# Stepwise mutation of a minibinder against a TetR-family regulator

Target, a TetR-family transcriptional regulator from Bacteroidota (possibly one domain of it): MARSKAFDENEVLDKAVNLFWSKGYNGTSAQDLVDSLGLSRSSLYDTFSDKRTLFIKALQHYRTKMGGAALQMIKQSDNPAQTIKELFKMVINDSCNPEIPKGCFIINSMVELAPSDPEVAAIVNGNAQDMEDAFYQAVKKGQESGQFSTKSNPRAVARLLFNTLSGMRVAARSGMDKKSLDDIVKSQLTLLS

Starting binder, 63 residues: DSFDKLMNKAYTLLYLYRKNGLSKEEKKEYKEASIKFLKEFMKKNGLSHLTNYMQQKLDFNIR

This is the structural model for those sequences.
């Protein structure tokens, strides 16, 4: 059992993330996985069992690495206003770059699968809570330092920030242009002050 | 703006990666060089707080 993997599982999961992000769960065939991941069919299914198990691992892998990087950026910030602005600008830049899949892999998966798959829902909801909590702490820090207005409930502001970020990723999938996305970010940042 | 320059550099690297049709070995070398280049830029420009995020972006998009 131990072995004979001729591949790095993390590298395979990175490729699976990109494929599922681009095509969706239902849009990705078993043959697409074999062709894109650089594994024999037997190695793929010996390691991951089936398409759904691979998808769940890919989704959690993405949450851990990319979601974790976003959380680290927010939590470790000494300048919450700058960090929030940078995060929103990253979403705009990703949305306008044809070399990156549209939307957010986690949000896309929420829309496609969470109503019918409790494991997907758990991953999506866990990410949402982690991001809200990180934004909550950043907003509180900015309120304490005078960067943000103290008239607003910081938990409510955190919810608004995450929903705006998520909505922008969804709108980008339907082709919302950069100017419109810039308008949203400008309005959101104004509301914080 | 150093942030805007960073993003432009990252997306130019991704564009060139896809445009040039690299072999498997060339893809690995390209990813390593791109990561190194961006890390040096971030360090010089006070953007080191973005290092992990940019690393993950390249990992998922240079495959």
């Amino acid at each position: 059992m131990a072995r004979s993997k001729a591949f790095d599982e993390n590298e395979v999961l990175d490729k699976a993330v990109n494929l599922f992000w681009s095509k969706g769960y239902n849009g990705t065939s078993a043959q697409d996985l074999v062709d894109s991941l650089g594994l024999s069919r037997s190695s793929l299914y010996d390691t991951f069992s089936d398409k759904r198990t691979l998808f769940i691992k890919a989704l959690q892998h993405y949450r851990t690495k990319m979601g974790g990087a976003a959380l680290q950026m927010i939590k470790q910030s000494d300048n919450p206003a700058q960090t929030i602005k940078e995060l929103f600008k990253m979403v705009i830049n990703d949305s306008c770059n044809p070399e990156i899949p549209k939307g957010c892999f986690i949000i896309n998966s929420m829309v496609e699968l969470a109503p019918s798959d409790p494991e997907v829902a758990a991953i999506v909801n866990g990410n949402a809570q982690d991001m809200e909590d990180a934004f909550y702490q950043a907003v509180k820090k900015g309120q304490e330092s005078g960067q943000f207005s103290t008239k607003s409930n910081p938990r409510a502001v955190a919810r608004l920030l995450f929903n705006t970020l998520s909505g922008m990723r969804v709108a980008a999938r339907s082709g919302m242009d950069k100017k419109s996305l810039d308008d949203i970010v400008k309005s959101q940042l104004t509301l914080l002050s | 703006d150093s942030f805007d320059k960073l993003m432009n550099k990252a997306y130019t690297l991704l564009y060139l990666y896809r445009k040039n049709g690299l072999s498997k070995e060339e893809k690995k070398e390209y990813k390593e060089a791109s990561i190194k280049f961006l890390k040096e830029f971030m360090k010089k420009n006070g953007l080191s707080h973005l290092t992990n995020y940019m690393q993950q972006k390249l990992d998922f998009n240079i495959r």

The site was largely helical. Target Met66, Ala69, Ala70, Met73 and Met90 formed a nonpolar patch, bordered by Lys65, Glu86, Lys89 and Asp94. Nearby lay a helix bearing Asp14, Val17, Asn18 and Trp21, and a loop bearing Glu99, Ile100 and Pro101. The binder engaged the site mainly through its first and third helices.

All structures and binding outcomes here were computed, and none was measured. Each step mutated the current lead, initially the starting binder, and was compared with it. Mutated residues are the binder's, and the residues they touch are the target's.

## Step 1: tyrosine in place of His49, valine in place of Tyr53

In the third helix, His49 hydrogen-bonded to target Glu86, and Tyr53 lay against Met66, Ala69, Ala70 and Met90. Predicted affinity after these mutations was sharply reduced. No reliable pose emerged. Valine may have been too short to cover the nonpolar patch, although His49 changed too.

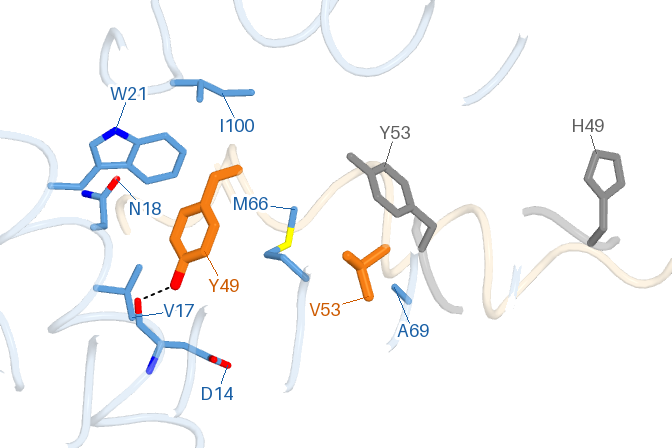
Tyr53-to-valine and His49-to-tyrosine, with target Trp21, Met66 and Ala69 among the residues drawn (old side chains gray, new ones orange, target residues blue). In every panel, a dashed line is a polar contact in that particular model; only those that persist from model to model count as bonds in the text.

## Step 2: phenylalanine in place of Tyr11, glycine in place of Tyr53

Tyr11, in the first helix, hydrogen-bonded to target Asp94 and touched Asn93, Asn97 and Ile100, while Tyr53 covered the nonpolar patch. The predicted affinity class was severely compromised. The binder could not be placed with confidence. Glycine removes the ring and favors helices poorly, making position 53 a plausible cause.

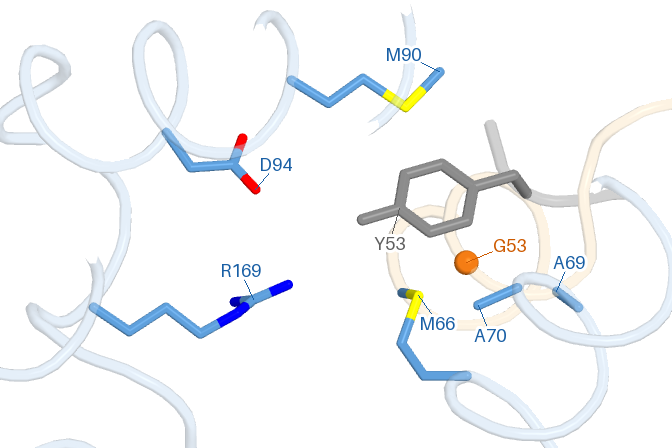
Tyr53-to-glycine, laid onto the earlier pose, with target Met66, Ala69, Ala70 and Met90.

## Step 3: tyrosine in place of Phe60, glutamate in place of Arg63

Phe60 sat among target Asp14, Val17, His61, Tyr62, Lys65 and Met66. The terminal Arg63 touched Lys15 and hydrogen-bonded to Asn18. The model indicated impaired binding. Tyr60 kept the ring's contacts and added a hydrogen bond to His61, but Glu63 lost its predecessor's contacts and approached Asp14, suggesting charge repulsion.

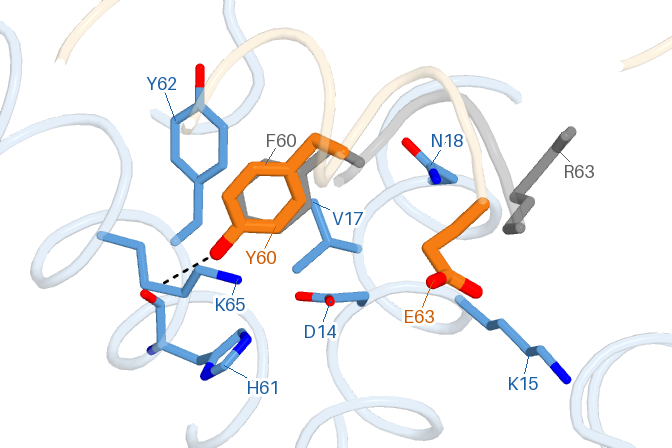
Phe60-to-tyrosine and Arg63-to-glutamate, with target Asp14, Asn18, His61 and Tyr62.

## Step 4: valine in place of Phe3, aspartate in place of Asn52

Phe3 rested on target Glu86, Lys89 and Met90, and Asn52 touched Ala69 and hydrogen-bonded to Gln72. With these mutations, the complex was expected to be much less stable. Its arrangement was uncertain. Either the smaller nonpolar surface at position 3 or the new charge at 52 could have been responsible.

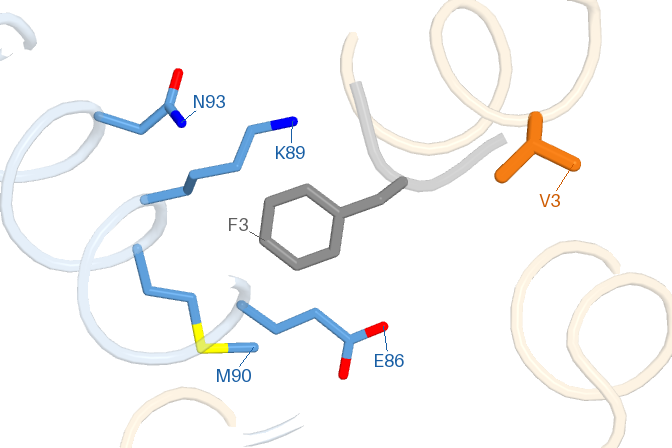
Phe3-to-valine, laid onto the earlier pose, with target Glu86, Lys89 and Met90.

## Step 5: valine in place of Gln56, serine in place of Arg63

Gln56 lay against target Lys65 and Met66, and Arg63 against Lys15 and Asn18. Predicted affinity improved, and the variant became the current lead. Val56 kept the same partners, Ser63 touched Asp14 and Lys15, and binder Asp59 gained a salt bridge to Lys65. Valine plausibly suited methionine and the lysine's hydrocarbon stem better than a polar amide did, though its effect was not isolated.

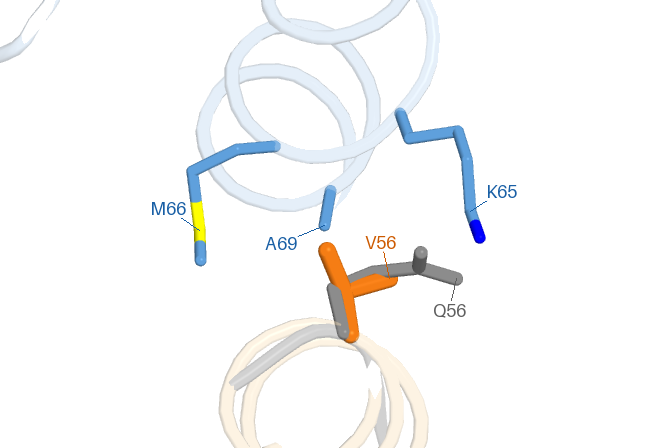
Gln56-to-valine, with target Lys65, Met66 and Ala69.

## Step 6: tryptophan in place of Tyr11, proline in place of Lys57, serine in place of Asp59, phenylalanine in place of Asn61

Tyr11 and Lys57 both engaged target Asp94, Asp59 paired with Lys65, and Asn61 grazed the loop around Ile100. The computed affinity class fell steeply. No dependable pose was found. Proline, lacking a backbone amide hydrogen, may have disrupted the third helix, but any of the four mutations could have contributed.

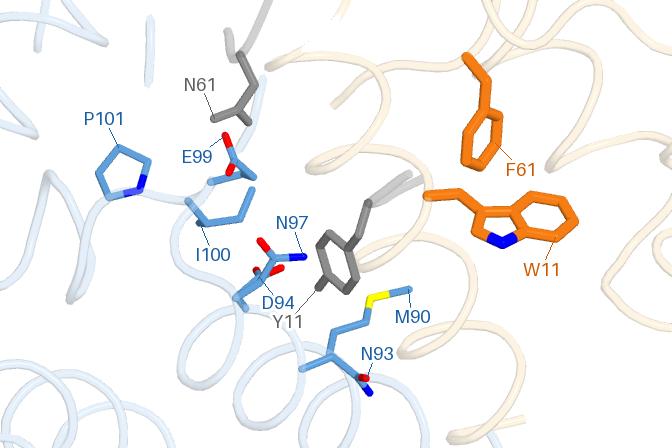
Tyr11-to-tryptophan and Asn61-to-phenylalanine, laid onto the earlier pose, with target Asp94, Ile100 and Pro101.

## Step 7: asparagine in place of Tyr15, valine in place of Arg18, glutamine in place of His49, leucine in place of Asn61

Tyr15 touched target Glu99, to which Arg18 made a salt bridge and a backbone hydrogen bond. His49 bonded to Glu86, and Asn61 made only glancing contacts. Modelled binding was impaired. Leu61 reached Ile100, but Val18 made neither bond to Glu99, and Asn15 and Gln49 scarcely met the target. These losses probably outweighed the added packing.

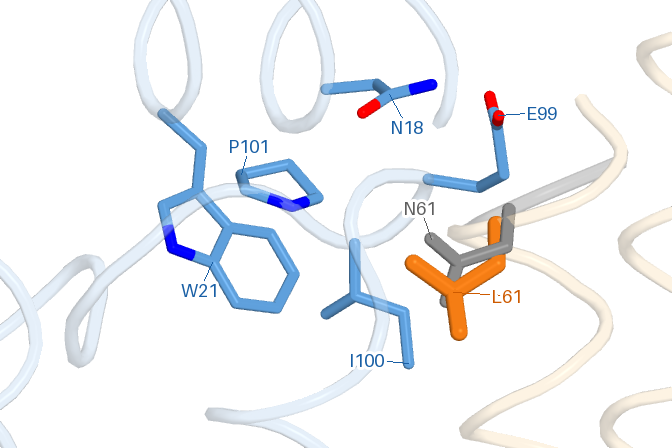
Asn61-to-leucine, with target Trp21, Ile100 and Pro101.

## Step 8: isoleucine in place of Leu14, serine in place of Asp59

Leu14 only brushed target Glu99 and Ile100, whereas Asp59 formed a salt bridge with Lys65. The mutated complex was predicted to be more stable, and this variant became the current lead. Ile14 remained peripheral, and Ser59 gave up the bridge and grazed Asp14. Elsewhere, binder Asp4, Leu50 and Tyr53 gained contacts with target Asn93, Glu86 and Met73, respectively. Removing a negative charge near Asp14 may have helped, but the contacts did not settle the cause.

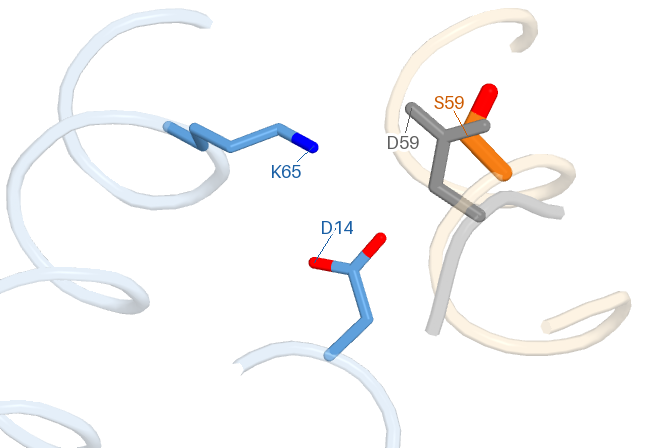
Asp59-to-serine, with target Asp14 and Lys65.

## Step 9: phenylalanine in place of Tyr15, lysine in place of Arg18, glutamine in place of Asn52, methionine in place of Phe60

Tyr15 and Arg18 engaged target Glu99, Asn52 bonded to Gln72, and Phe60 lay against Asp14, Val17, Tyr62 and Lys65. Affinity was predicted to be reduced. Phe15 still touched Glu99 and Met60 occupied much the same pocket, but Lys18 lost the salt bridge and Gln52 the hydrogen bond. Those polar contacts may have depended on exact side-chain reach.

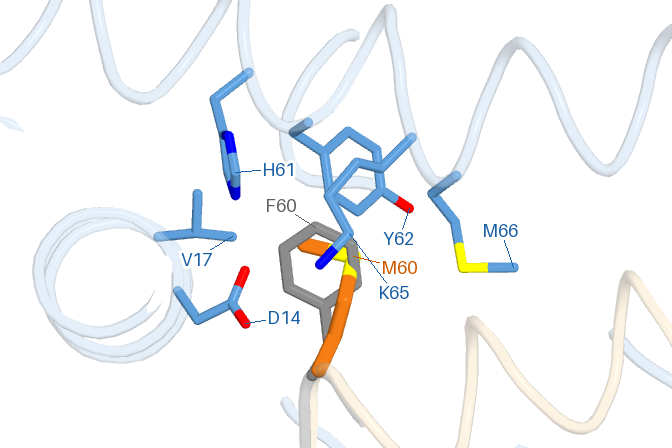
Phe60-to-methionine, with target Val17, Tyr62, Lys65 and Met66.

## Step 10: arginine in place of Lys28, tyrosine in place of Met54

Lys28, in the second helix, had no lasting target contact, and Met54 only skimmed target Met90. The predicted affinity class was essentially unaltered, so the current lead stood. Tyr54 settled against Met90, and Arg28 brushed Glu11. Contacts lost by binder Asp4 and Leu50 may have offset the gain.

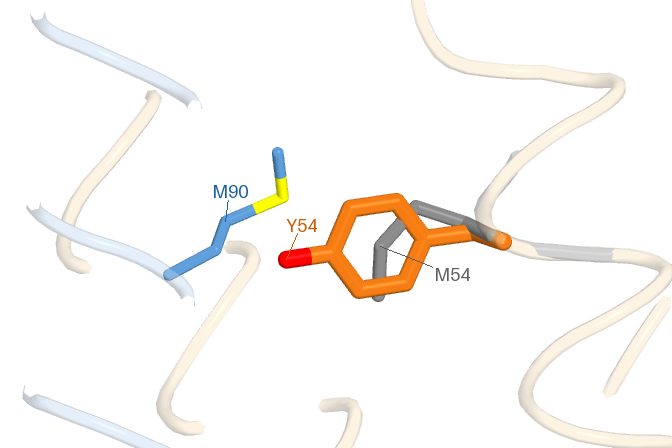
Met54-to-tyrosine, with target Met90.

## Step 11: methionine in place of Phe3, arginine in place of Tyr53, phenylalanine in place of Val56, histidine in place of Phe60

Phe3 and Tyr53 shared target Met90, Val56 touched Lys65, Met66 and Ala69, and Phe60 filled the pocket by Val17. The model indicated greatly impaired binding. It offered no trustworthy pose. Four packing positions changed together, and a charged arginine on the nonpolar patch seemed an especially poor match.

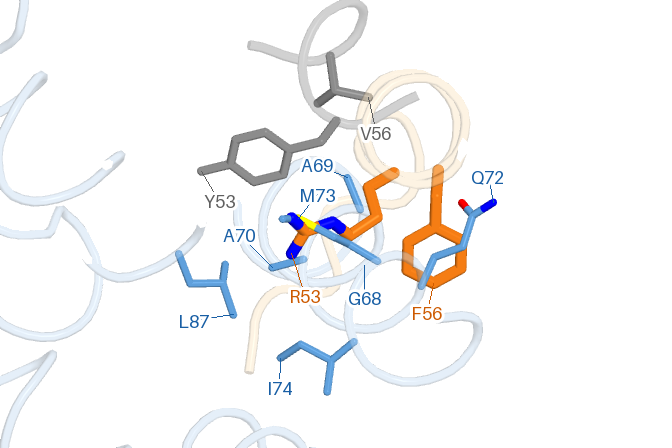
Tyr53-to-arginine and Val56-to-phenylalanine, laid onto the earlier pose, with target Ala69, Ala70 and Met73.

## Step 12: tyrosine in place of Lys57, methionine in place of Asn61

Lys57 touched target Met66 and paired with Asp94, while Asn61 hardly reached Asn18 and Ile100. The complex was expected to be about as stable as before, and the current lead was kept. Tyr57 touched Met66 and hydrogen-bonded to Asp94, and Met61 nestled against Trp21, Ile100 and Pro101. The new packing perhaps just compensated for the lost salt bridge.

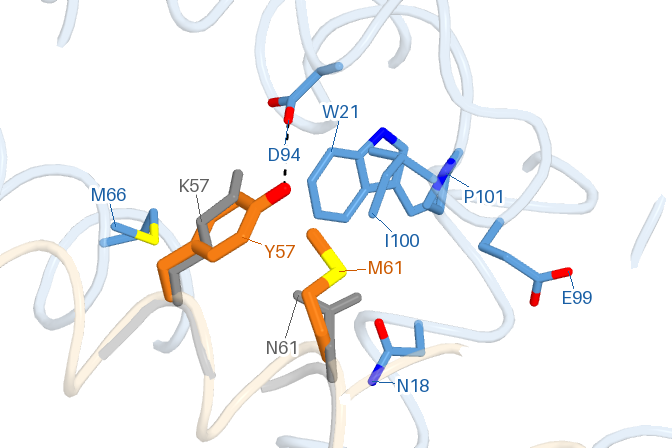
Lys57-to-tyrosine and Asn61-to-methionine, with target Trp21, Met66, Asp94 and Ile100.

## Step 13: leucine in place of Met7, isoleucine in place of Leu50

Met7 lay on target Met90 and Asn93, and Leu50 on Met73, Glu86 and Met90. Computed affinity was sharply reduced. The binder shifted, leaving Leu7 without a steady partner and Ile50 faintly touching the helix bearing Val17 and Trp21. Both mutations preserved hydrophobicity, so side-chain shape probably mattered around Met90.

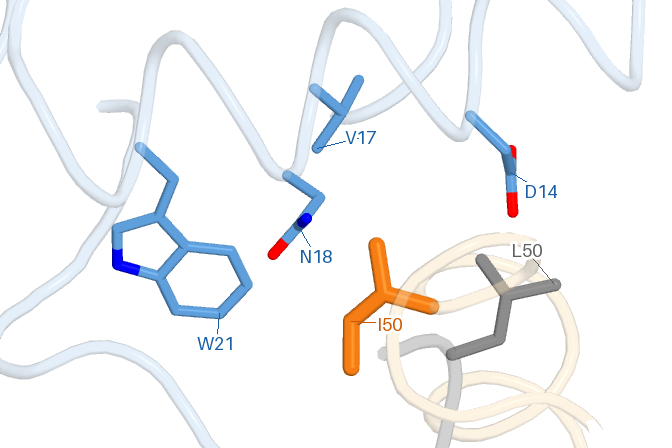
Leu50-to-isoleucine, with the old binder laid onto the new pose beside target Asp14, Val17, Asn18 and Trp21.

## Step 14: glutamine in place of Met7, leucine in place of Lys57, aspartate in place of Ser59, leucine in place of Ile62

Met7 touched target Met90 and Asn93, and Lys57 touched Met66 and paired with Asp94. Ser59 grazed Asp14, and Ile62 had no steady partner. The predicted affinity class was severely compromised. No pose was convincing. Likely contributors were a polar amide beside Met90 and a leucine unable to bond to Asp94.

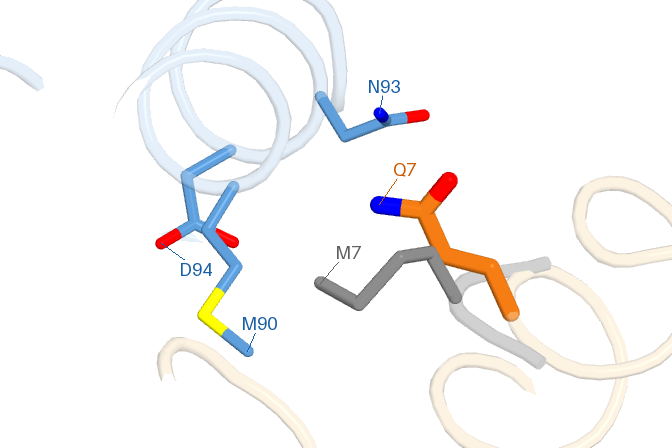
Met7-to-glutamine, laid onto the earlier pose, with target Met90, Asn93 and Asp94.

## Step 15: aspartate in place of Met7, tryptophan in place of Phe60

Met7 rested on target Met90 and Asn93, and Phe60 occupied the pocket by Val17 and Tyr62. Modelled binding was greatly impaired. Trp60 stayed in the pocket and hydrogen-bonded to Asn18, while Asp7 bonded to Asn93 but no longer covered Met90. That lost packing was a plausible cause, though the larger ring may also have carried a cost.

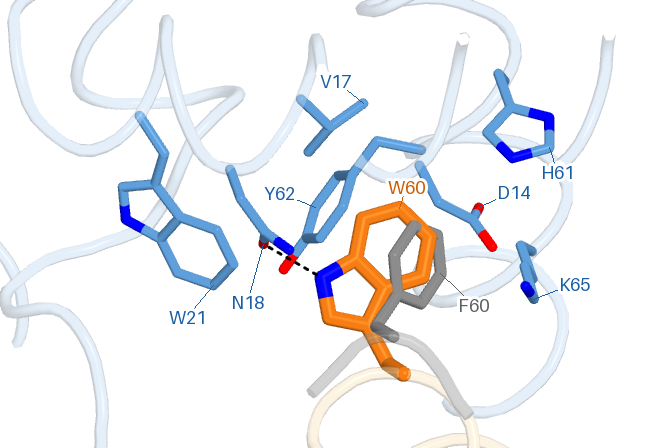
Phe60-to-tryptophan, with target Val17, Asn18, His61 and Tyr62.

## Step 16: aspartate in place of Asn8, tyrosine in place of Met54, tyrosine in place of Lys57, methionine in place of Asn61

Asn8 had no steady target contact, Met54 and Asn61 made marginal ones, and Lys57 engaged target Met66 and Asp94. The complex was predicted to be more stable, making this variant the current lead. Tyr54 met Met90, Tyr57 touched Met66 and bonded to Asp94, and Met61 lay against Trp21, Ile100 and Pro101. These three mutations had made little difference in steps 10 and 12, so small gains may have added up. Asp8 made no lasting contact, but an indirect effect remained possible.

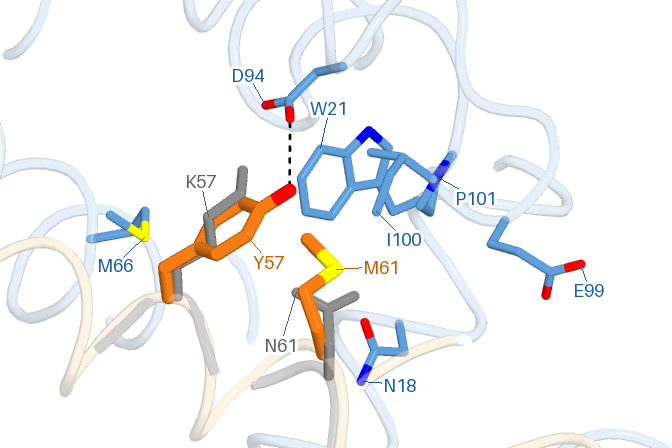
Lys57-to-tyrosine and Asn61-to-methionine, with target Trp21, Asp94, Ile100 and Pro101.

## Step 17: arginine in place of Phe3, aspartate in place of Met61

Phe3 covered target Glu86, Lys89 and Met90, and Met61 touched Trp21, Ile100 and Pro101. Predicted affinity was sharply reduced. The binder had no well-defined placement. Both mutations put charge where nonpolar side chains had packed, probably incurring a desolvation cost.

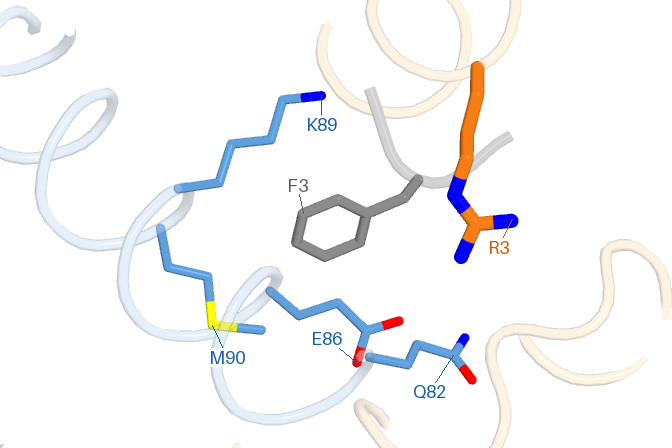
Phe3-to-arginine, laid onto the earlier pose, with target Glu86, Lys89 and Met90.

## Step 18: glycine in place of Tyr11, lysine in place of Tyr15

Tyr11 hydrogen-bonded to target Asn93 and Asp94 and touched Asn97 and Ile100, while Tyr15 lay against Glu99. The predicted affinity class was about the same, and the current lead was retained. Gly11 only brushed Asn97, and binder Lys15 still touched Glu99. The contacts did not explain this tolerance; Tyr11 apparently mattered less than they implied, unless the lysine compensated.

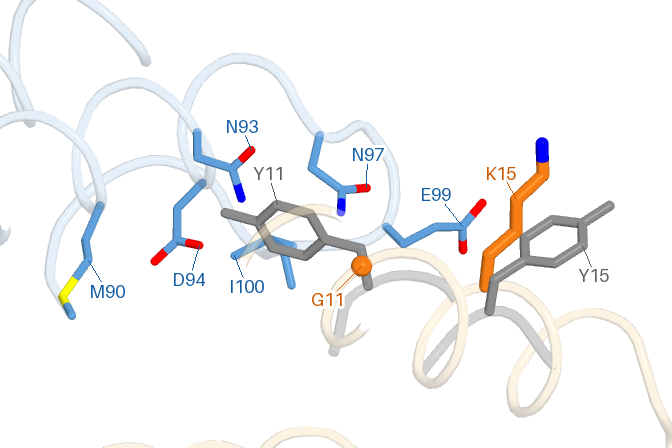
Tyr11-to-glycine and Tyr15-to-lysine, with target Asn93, Asp94, Asn97 and Glu99.

## The resulting design

The best design came from step 16: DSFDKLMDKAYTLIYLYRKNGLSKEEKKEYKEASIKFLKEFMKKNGLSHLTNYYQVYLSFMIS

It carried Asp8, Ile14, Tyr54, Val56, Tyr57, Ser59, Met61 and Ser63. Its interface was confidently modelled, and its predicted binding was far better than that of the starting binder.

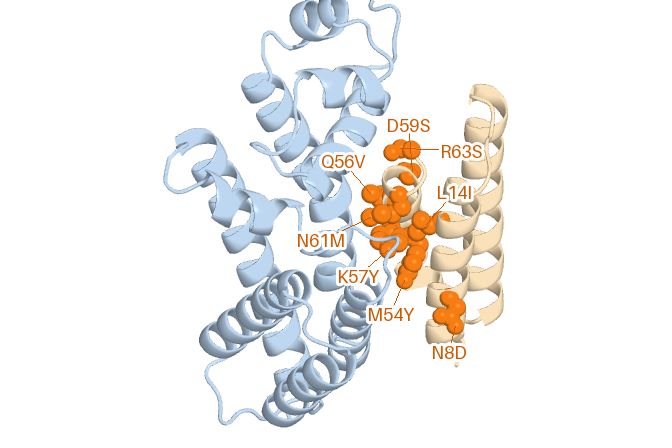
The whole final complex, with the target pale blue, the binder pale orange and side chains differing from the start as orange spheres.

## What the predictions favored

The predictions favored a well-fitted nonpolar core: binder Phe3, Met7, Leu50 and Tyr53 around target Met90 and its neighbors, and Phe60 in the pocket by Val17 and Tyr62. Every variant altering these positions fared worse, although each carried more than one mutation. The improved designs added valine at 56 against target Met66, tyrosines at 54 and 57 against Met90 and Asp94, methionine at 61 against Trp21 and Ile100, and small, neutral serines at 59 and 63.

At the rim, the predictions favored keeping binder Arg18, His49 and Asn52 bonded to target Glu99, Glu86 and Gln72, respectively, whereas Tyr11 appeared replaceable. They argued against shrinking, reshaping or charging the core side chains, introducing proline into the third helix, and placing acidic residues near target Asp14.